# Editing a minibinder against a SnoaL-like protein

The target is a SnoaL-like domain-containing protein from Desulfuromonadales, possibly a single domain of it.

Target sequence: MTAPFLPDLTLAAERLYPLATAAPVQLLLRRLEAFRHADFAAIYDSYHPEAPFLRVHPDRNEYLAFAASLKEDFVIAMCRVLQLEEHGDTASIIVQMQVIFRGEGQEYLELCRLRRTPSGWTYHSGLKRPRTDFPESLDDVILDDFAGLDERLAI

Starting binder: MISEAFAERIPEIAEILEERDGEAFEEFKEQLDDPEERELLGKAAFIYAQMGDLEFVVRYLEEHLRR

Here is the predicted structure of the unmutated complex.
């Protein structure tokens, strides 16, 4: 592994630029906070009705049991919002993520896709690329860097 | 613990997750009669969703092989 993952007592919320006030970013931050507190019911209920996630986890109670059984194995070490693009009822957010599973870390960038419904913003799907795909500055990462990935499903 | 039959299909599970094919995943899950194997499949999907790396999935499933 590279430099040690620092325990992040604050999710990247303090590191979010002026973007932190945008409603779709706040949905993403609430999902991250829910994950850190093992509130997987909140995570499950945040998905858009057409999200591919629901094809993989159609039974809510089953998902909650899986997540509860694994909660101690995961640490979200960092999440930093790099970009936001919001158009009407859709939003795309690029984040830099560091996640630890059983002491082994992984770092990636993710294009989070959100959809607005009458009940508010919902999470649709995420497309991940390894951090190593971006050897240069992350300041220039754009939505087109995720173009061409298979968009049928993201789980 | 997973059966040898299930273990031989781990590459197929990895392919389904890598291709993000929700219909294939659902079909694979429906073919499993063993509740423990269905549970492990769901957990593998949960791990993949967080880590985005099939190596973590494969290692997790292989930990449950019968000897």
């Amino acid at each position: 592994m590279t430099a040690p993952f620092l325990p992040d007592l604050t999710l990247a919320a303090e590191r979010l630029y002026p973007l932190a006030t945008a409603a779709p970013v706040q949905l993403l931050l609430r999902r991250l906070e829910a994950f850190r507190h093992a509130d997987f019911a909140a995570i499950y209920d945040s998905y858009h009705p057409e999200a591919p996630f629901l094809r993989v986890h159609p039974d809510r109670n089953e998902y909650l049991a899986f997540a509860a059984s694994l909660k101690e194995d995961f640490v979200i070490a960092m999440c930093r919002v790099l970009q936001l693009e919001e158009h009407g009822d859709t939003a795309s957010i690029i984040v830099q993520m560091q996640v630890i599973f059983r002491g082994e870390g992984q770092e990636y960038l993710e294009l989070c896709r959100l959809r607005r419904t009458p009940s508010g913003w919902t999470y649709h799907s995420g497309l991940k690329r390894p951090r190593t795909d971006f050897p240069e500055s992350l300041d220039d990462v754009i939505l087109d860097d995720f173009a061409g990935l298979d968009e049928r499903l993201a789980i | 613990m997973i059966s040898e039959a299930f273990a031989e299909r781990i590459p197929e599970i990895a392919e389904i997750l890598e291709e993000r094919d929700g219909e294939a995943f659902e079909e694979f899950k429906e073919q499993l009669d063993d509740p423990e194997e269905r549970e492990l499949l769901g957990k593998a999907a949960f791990i993949y969703a967080q880590m985005g790396d099939l190596e973590f999935v494969v290692r997790y499933l292989e930990e449950h092989l019968r000897r």

All structures and binding outcomes here are computer predictions, with nothing measured at the bench.

## Helix 2 and its neighbors

Variant 1 makes the binder edits R20E, F25Y and F56I. Loop residue R20 rests on target L153 and A154, F25 in helix 2 on target V56, and F56 in helix 4 on target F101 and E104. Predicted affinity decreases sharply from the start. E20 forms a salt bridge with target R152 and I56 keeps the old partners, but Y25 loses V56, perhaps because its hydroxyl suits that nonpolar spot poorly.

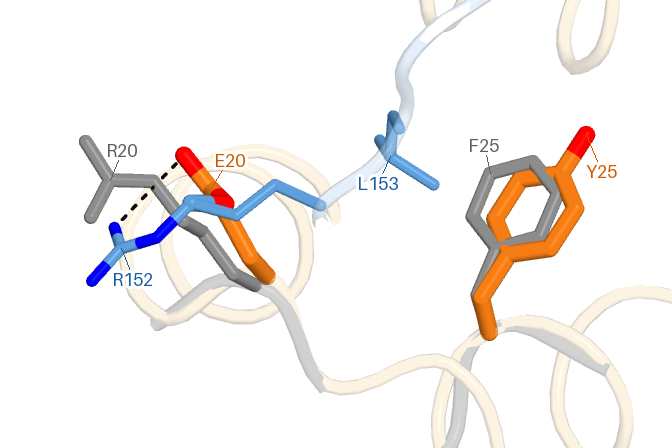
R20E and F25Y near target R152 and L153, with the old binder laid onto the new pose; old side chains are gray, new ones orange and target residues blue. Here and below, any dashes link polar atoms that lie close in one sampled model; the description keeps to bonds found in a majority of the models.

Variant 2 combines E26A, E27R and Q50V. In helix 2, E26 grazes target R55 and E27 has no steady partner; Q50 in helix 3 lies against target F35 and F74, with a backbone hydrogen bond to Y108. The set is predicted to be beneficial and becomes the current lead. V50 preserves those contacts, while A26 and R27 hold none. Binder M51 gains target I100, and binder Y48 loses target I155. Valine plausibly suits the aromatic surroundings better than a polar amide, though its share is not isolated.

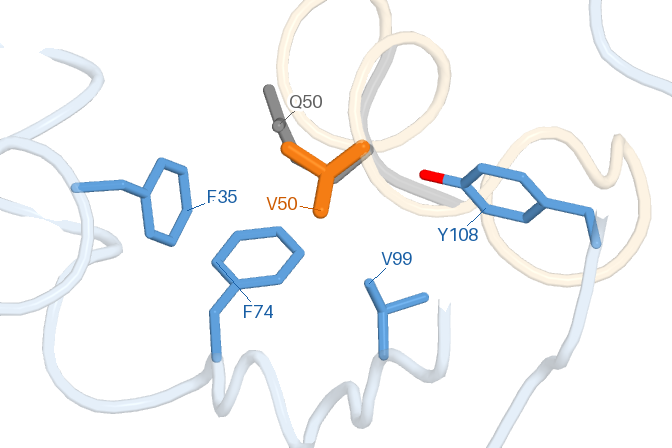
Q50V among target F35, F74, V99 and Y108.

Variant 3 carries E19D, G22L and E23D. E19 in helix 1 brushes target R152; in helix 2, G22 and E23 skim target R55, and G22 also I155. The change is predicted to be neutral, so the lead stays. L22 meets target P52 and R55, D23 pairs with R55, and D19 has no partner. Contacts at this probably exposed edge seem to add little.

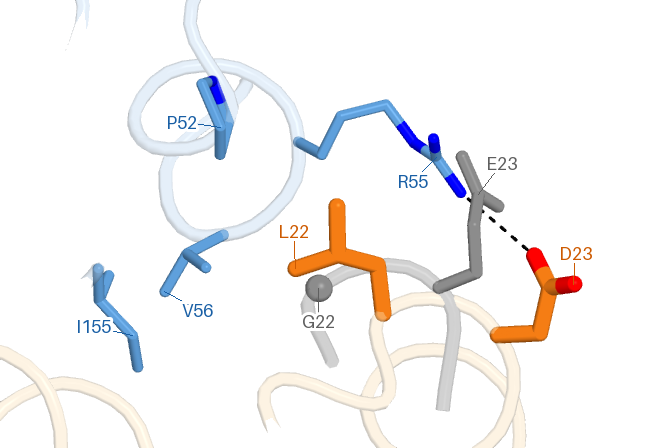
G22L and E23D beside target P52, R55, V56 and I155.

Variant 4 tries R20K, A26D and Y60F. R20 leans on target L153, A26 is free of the target, and Y60 in helix 4 lies against target R102. These edits are expected to hurt and are dropped. K20 touches L153 and A154, D26 just reaches target R55, and F60 nearly lets go of R102. That loosened contact may contribute.

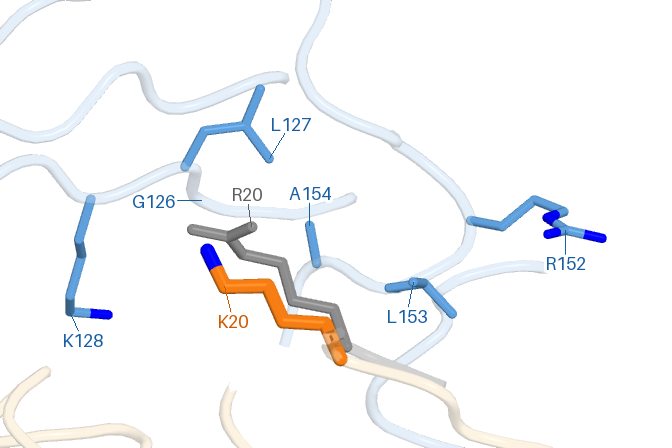
R20K near target K128, R152, L153 and A154.

## Helix 4 and the polar rim

Variant 5 introduces D21N, K43R and R59L. Loop residue D21 has no steady contact, K43 in helix 3 lies across target F66 and L70, and R59 in helix 4 makes a salt bridge with target E104. Predicted affinity falls far below the current lead's. N21 remains free, and R43 keeps both partners while adding a hydrogen bond to target S69. Leucine cannot pair with E104, a likely cost, and binder M51 also loses target I100.

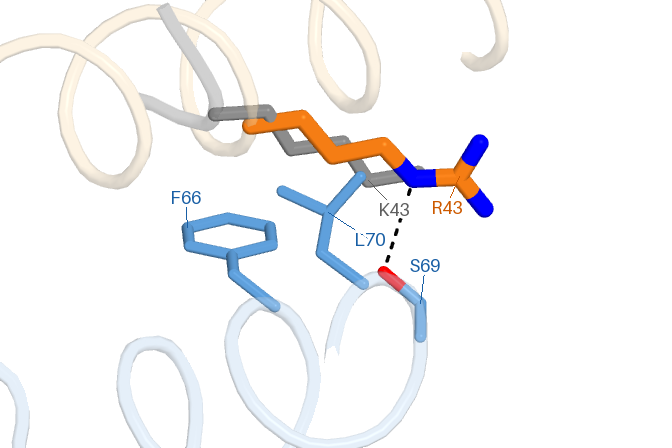
K43R beside target F66, S69 and L70.

In variant 6, R20Q, R59Q and Y60A replace the side chains that meet target L153, E104 and R102, respectively. The combination is predicted to be deleterious. Q20 hydrogen-bonds to the backbone of target L153 and A154, but Q59 only grazes E104 and A60 touches target F101 instead of R102. The loop's new bonds apparently cannot offset the losses along helix 4.

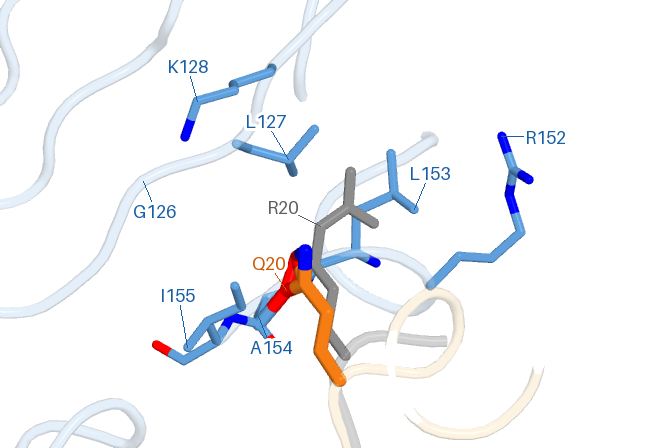
R20Q near target K128, L153, A154 and I155.

Variant 7 brings F25E, Y60F and E63K. F25 covers target V56, while Y60 and E63 in helix 4 both engage target R102, the latter through a salt bridge. A large decrease in affinity is predicted. E25 hardly reaches V56, F60 turns to target F101, and K63 has no partner. Charging a nonpolar contact and reversing the charge opposite an arginine could each be costly.

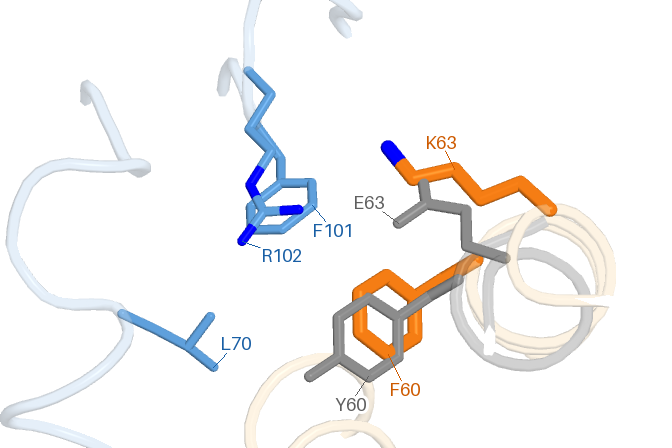
Y60F and E63K near target L70, F101 and R102.

Variant 8 makes E23A, A45Y and F56N. E23 brushes target R55, A45 in helix 3 lightly meets target V56 and H57, and F56 spans target F101, E104 and Q106. Together they are expected to hurt badly. A23 leaves the target, Y45 reaches target F53, V56 and I155, and N56 retains only F101. Binder R59 loses its salt bridge and binder F46 loses target F40, suggesting that the added bulk or the missing ring disturbs nearby packing.

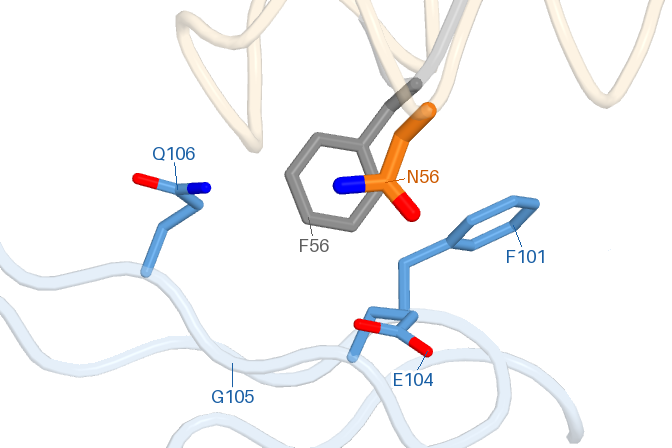
F56N beside target F101, E104, G105 and Q106.

## Helix 3 and the aromatic patch

Variant 9 combines F25Y, A49G and D53S. F25 sits on target V56, A49 in helix 3 has a backbone hydrogen bond to target K128, and loop residue D53 hydrogen-bonds to target Q106. The result is predicted to be strongly deleterious. The pose shifts, both bonds fade, Y25 again loses V56, and binder K29 parts from target E62. The tyrosine is a suspect, as is glycine, which tends to destabilize helices.

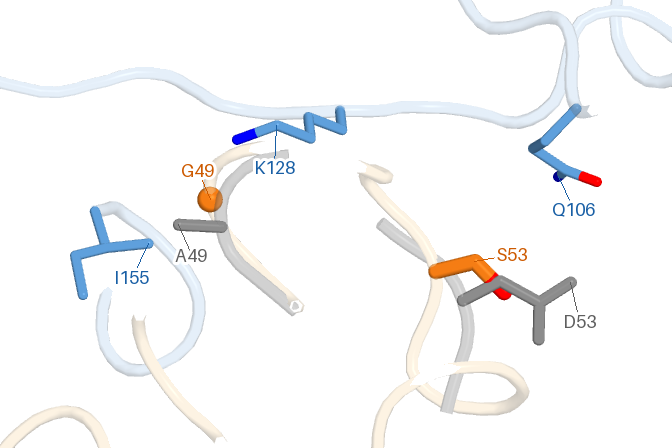
A49G and D53S near target Q106, K128 and I155.

Variant 10 tries F25E, F46Y and G52K. F25 contacts target V56, F46 in helix 3 nestles among target F40, Y63, A67, L70 and F74, and loop residue G52 skims target K128. Predicted affinity decreases steeply, and the binder cannot be placed reliably. Contacts are therefore unknown, but burying a hydroxyl at 46 could compound the loss of F25.

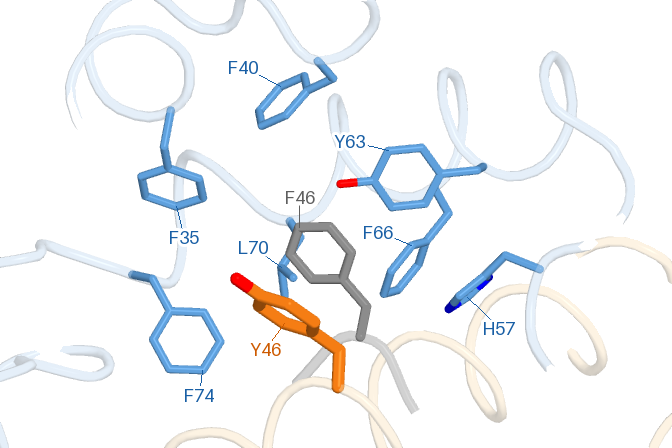
F46Y among target F35, F40, H57, Y63, F66, L70 and F74, in an uncertain pose.

Variant 11 carries D21A, K29S and M51W. D21 is unpartnered, K29 in helix 2 pairs with target E62, and M51 in helix 3 fits against target F74, V99, I100 and F101. This set is expected to hurt greatly, and its modelled pose is untrustworthy. Serine cannot keep the salt bridge, and rigid tryptophan may overfill a space that flexible methionine fits.

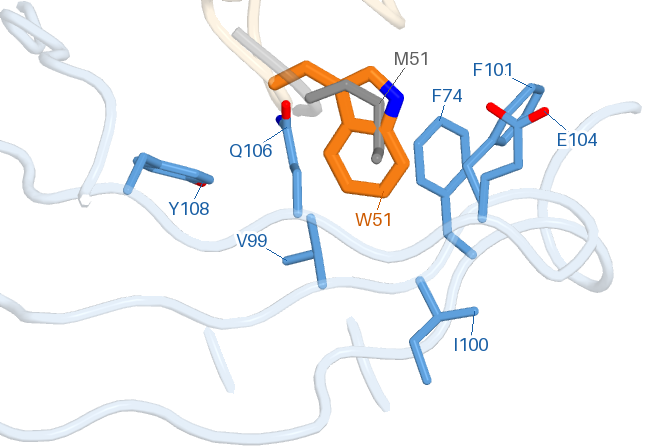
M51W near target F74, V99, I100, F101 and Y108, in an uncertain pose.

Variant 12 introduces L17M, K43D and F56Y. L17 in helix 1 makes no steady target contact, K43 lies over target F66 and L70, and F56 meets target F101, E104 and Q106. Predicted affinity drops heavily, with no dependable pose to interpret. One possibility is that short, charged aspartate cannot replace lysine's long hydrocarbon stem on a nonpolar surface.

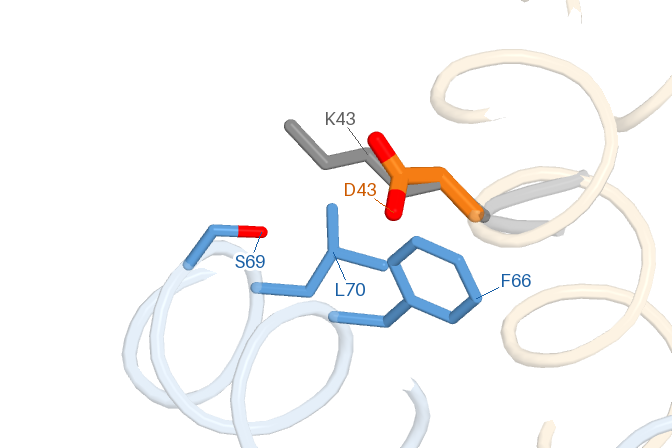
K43D near target F66, S69 and L70, with the variant laid onto the earlier design's pose.

Variant 13 makes R20S, A49D and D53S. R20 touches target L153, the A49 backbone bonds to target K128, and D53 bonds to target Q106. Predicted affinity increases, and this becomes the current lead. D49 keeps the backbone bond, meets target F53 and adds a hydrogen bond to target H57. S20 only grazes target P52, S53 only grazes Q106, and binder Y60 releases target R102, so these older contacts appear dispensable here. D49 is the likeliest source of the gain, although it is never tested alone.

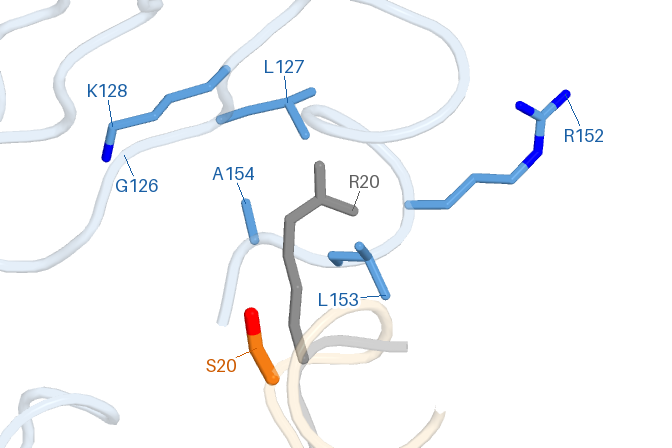
R20S near target K128, R152, L153 and A154.

## The surface around target F101 and E104

Variant 14 applies A26E, D34N and H64E to helix 2, the following loop and helix 4. None of the old residues steadily contacts the target. The edits are predicted to be deleterious relative to the new lead. E26 and E64 merely brush target R55 and R102, and N34 stays free. Binder F46 loses target F40 and binder D49 loses target F53, which may matter, but the contacts do not explain why these distant edits have that effect.

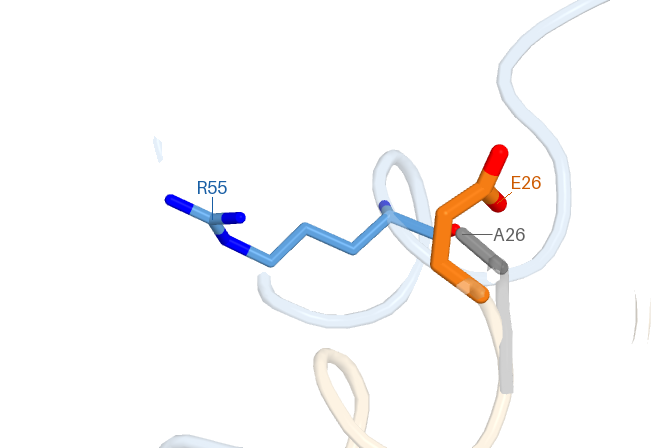
A26E beside target R55.

Variant 15 repeats A26E and H64E at those unpartnered positions and adds F56I, replacing the ring against target F101, E104 and Q106. Predicted affinity decreases. I56 keeps those partners and E26 skims target P58. E64 forms a salt bridge with target R102 as binder E63 loses its own, so the new pair seems only a trade. Binder V50 also slips from target V99.

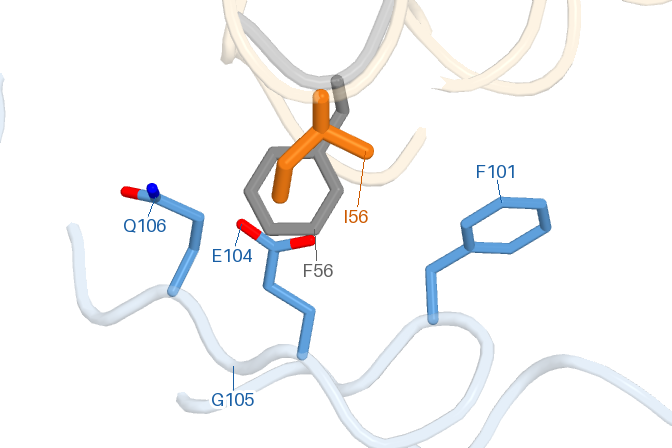
F56I beside target F101, E104, G105 and Q106.

Variant 16 combines E23F, F56Q and R59L. E23 now has no steady partner, F56 covers target F101, E104 and Q106, and R59 pairs with E104. The changes are expected to hurt. F23 settles against target R55, but Q56 makes only glancing contact and L59 none. A ring at the periphery probably cannot make up for a weakened hold by helix 4.

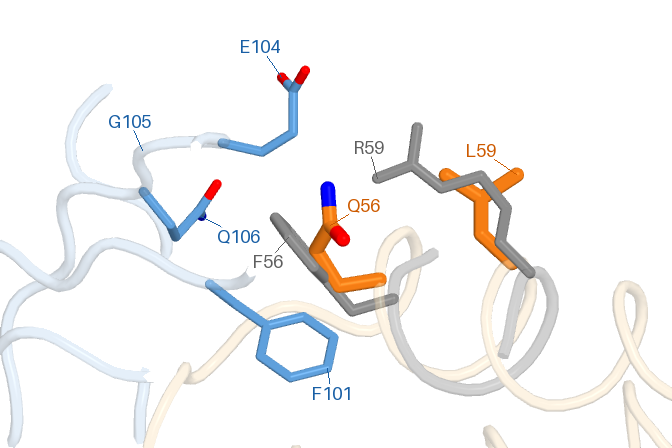
F56Q and R59L near target F101, E104, G105 and Q106.

Variant 17 tries G42D, F56Y and R59Q. G42 in helix 3 lightly meets target H57 and F66, while F56 and R59 share target E104, with F56 also on F101 and Q106. Affinity is predicted to decrease. Y56 gains a hydrogen bond to the backbone of target G105, but Q59 gives up the salt bridge. D42 sits near target E62, and binder D49 loses target H57 and F53. Repulsion between like charges may add to the cost.

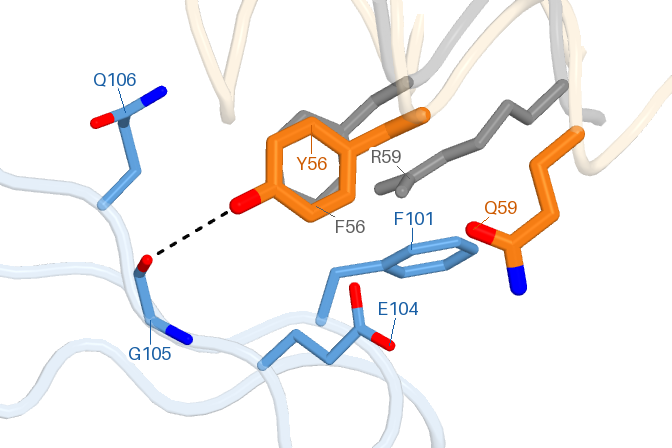
F56Y and R59Q near target F101, E104, G105 and Q106.

## Helix 3 beside target L70 and F74

Variant 18 puts K43W, I47F and D49N into helix 3. K43 lies on target F66 and L70, I47 on target L70, F74 and F101, and D49 engages target F53, H57 and K128. The trio is predicted to be severely deleterious. W43 keeps its partners and bonds to target S69, but F47 loses F74, and N49 exchanges its contacts for target I155. Binder V50 and M51 also shed contacts, suggesting that the larger rings unseat the helix, or that position 49 needs its charge.

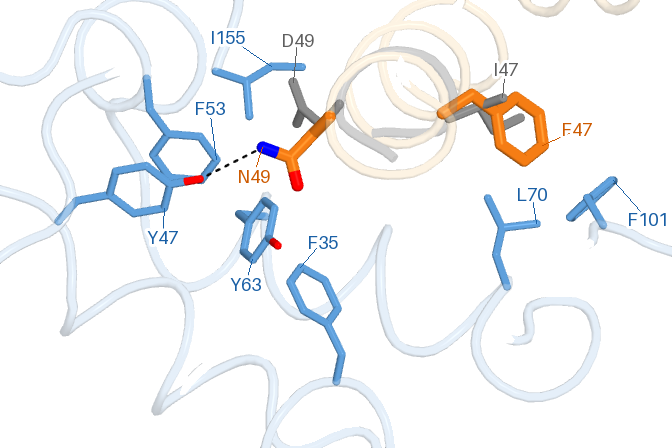
D49N and I47F among target F35, Y47, F53, Y63, L70, F101 and I155.

Variant 19 carries G22V, K29R and I47V. G22 skims target R55 and V56, K29 pairs with target E62, and I47 touches target L70, F74 and F101. The outcome is predicted to be neutral, leaving the lead in place. V22 rests on target P52, R55 and V56, R29 trades its salt bridge for hydrogen bonds to the backbone of R55 and V56, and V47 loses L70. Small gains and losses may cancel.

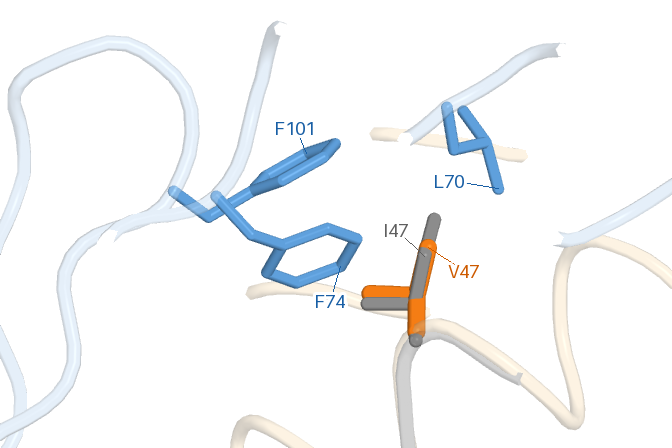
I47V beside target L70, F74 and F101.

## What the target wants

The best design is variant 13, which carries R20S, E26A, E27R, A49D, Q50V and D53S. Its predicted affinity is far above the start's, and its interface is modelled with confidence.

Final binder: MISEAFAERIPEIAEILEESDGEAFARFKEQLDDPEERELLGKAAFIYDVMGSLEFVVRYLEEHLRR

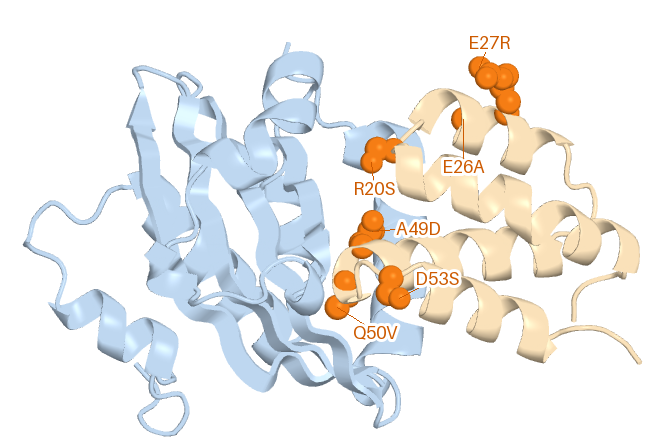
The final complex, with the target pale blue, the binder pale orange and side chains that differ from the start as orange spheres.

Since edits come in groups, these preferences are inferences. The predictions favor a nonpolar face on binder helix 3, with F46, I47, V50 and M51 covering the target patch around F35, F40, L70, F74, V99 and F101. Valine appears tolerable at 47. Beside this core, they favor the long stem of K43 over target F66 and L70, and an aspartate at 49 reaching target H57.

On the flanks, the predictions favor phenylalanine at binder positions 25 and 56, against target V56 and F101; every variant replacing either fares worse. They also favor binder R59 opposite target E104, binder E63 opposite target R102, and a basic residue at 29, near target E62.

The things to avoid are larger rings in the core, polar groups on the main nonpolar contacts, an acid at 42 next to target E62, and broken charge pairs on helix 4. Extra contacts with target R55 or R152 to A154 bring no predicted gain in these combinations.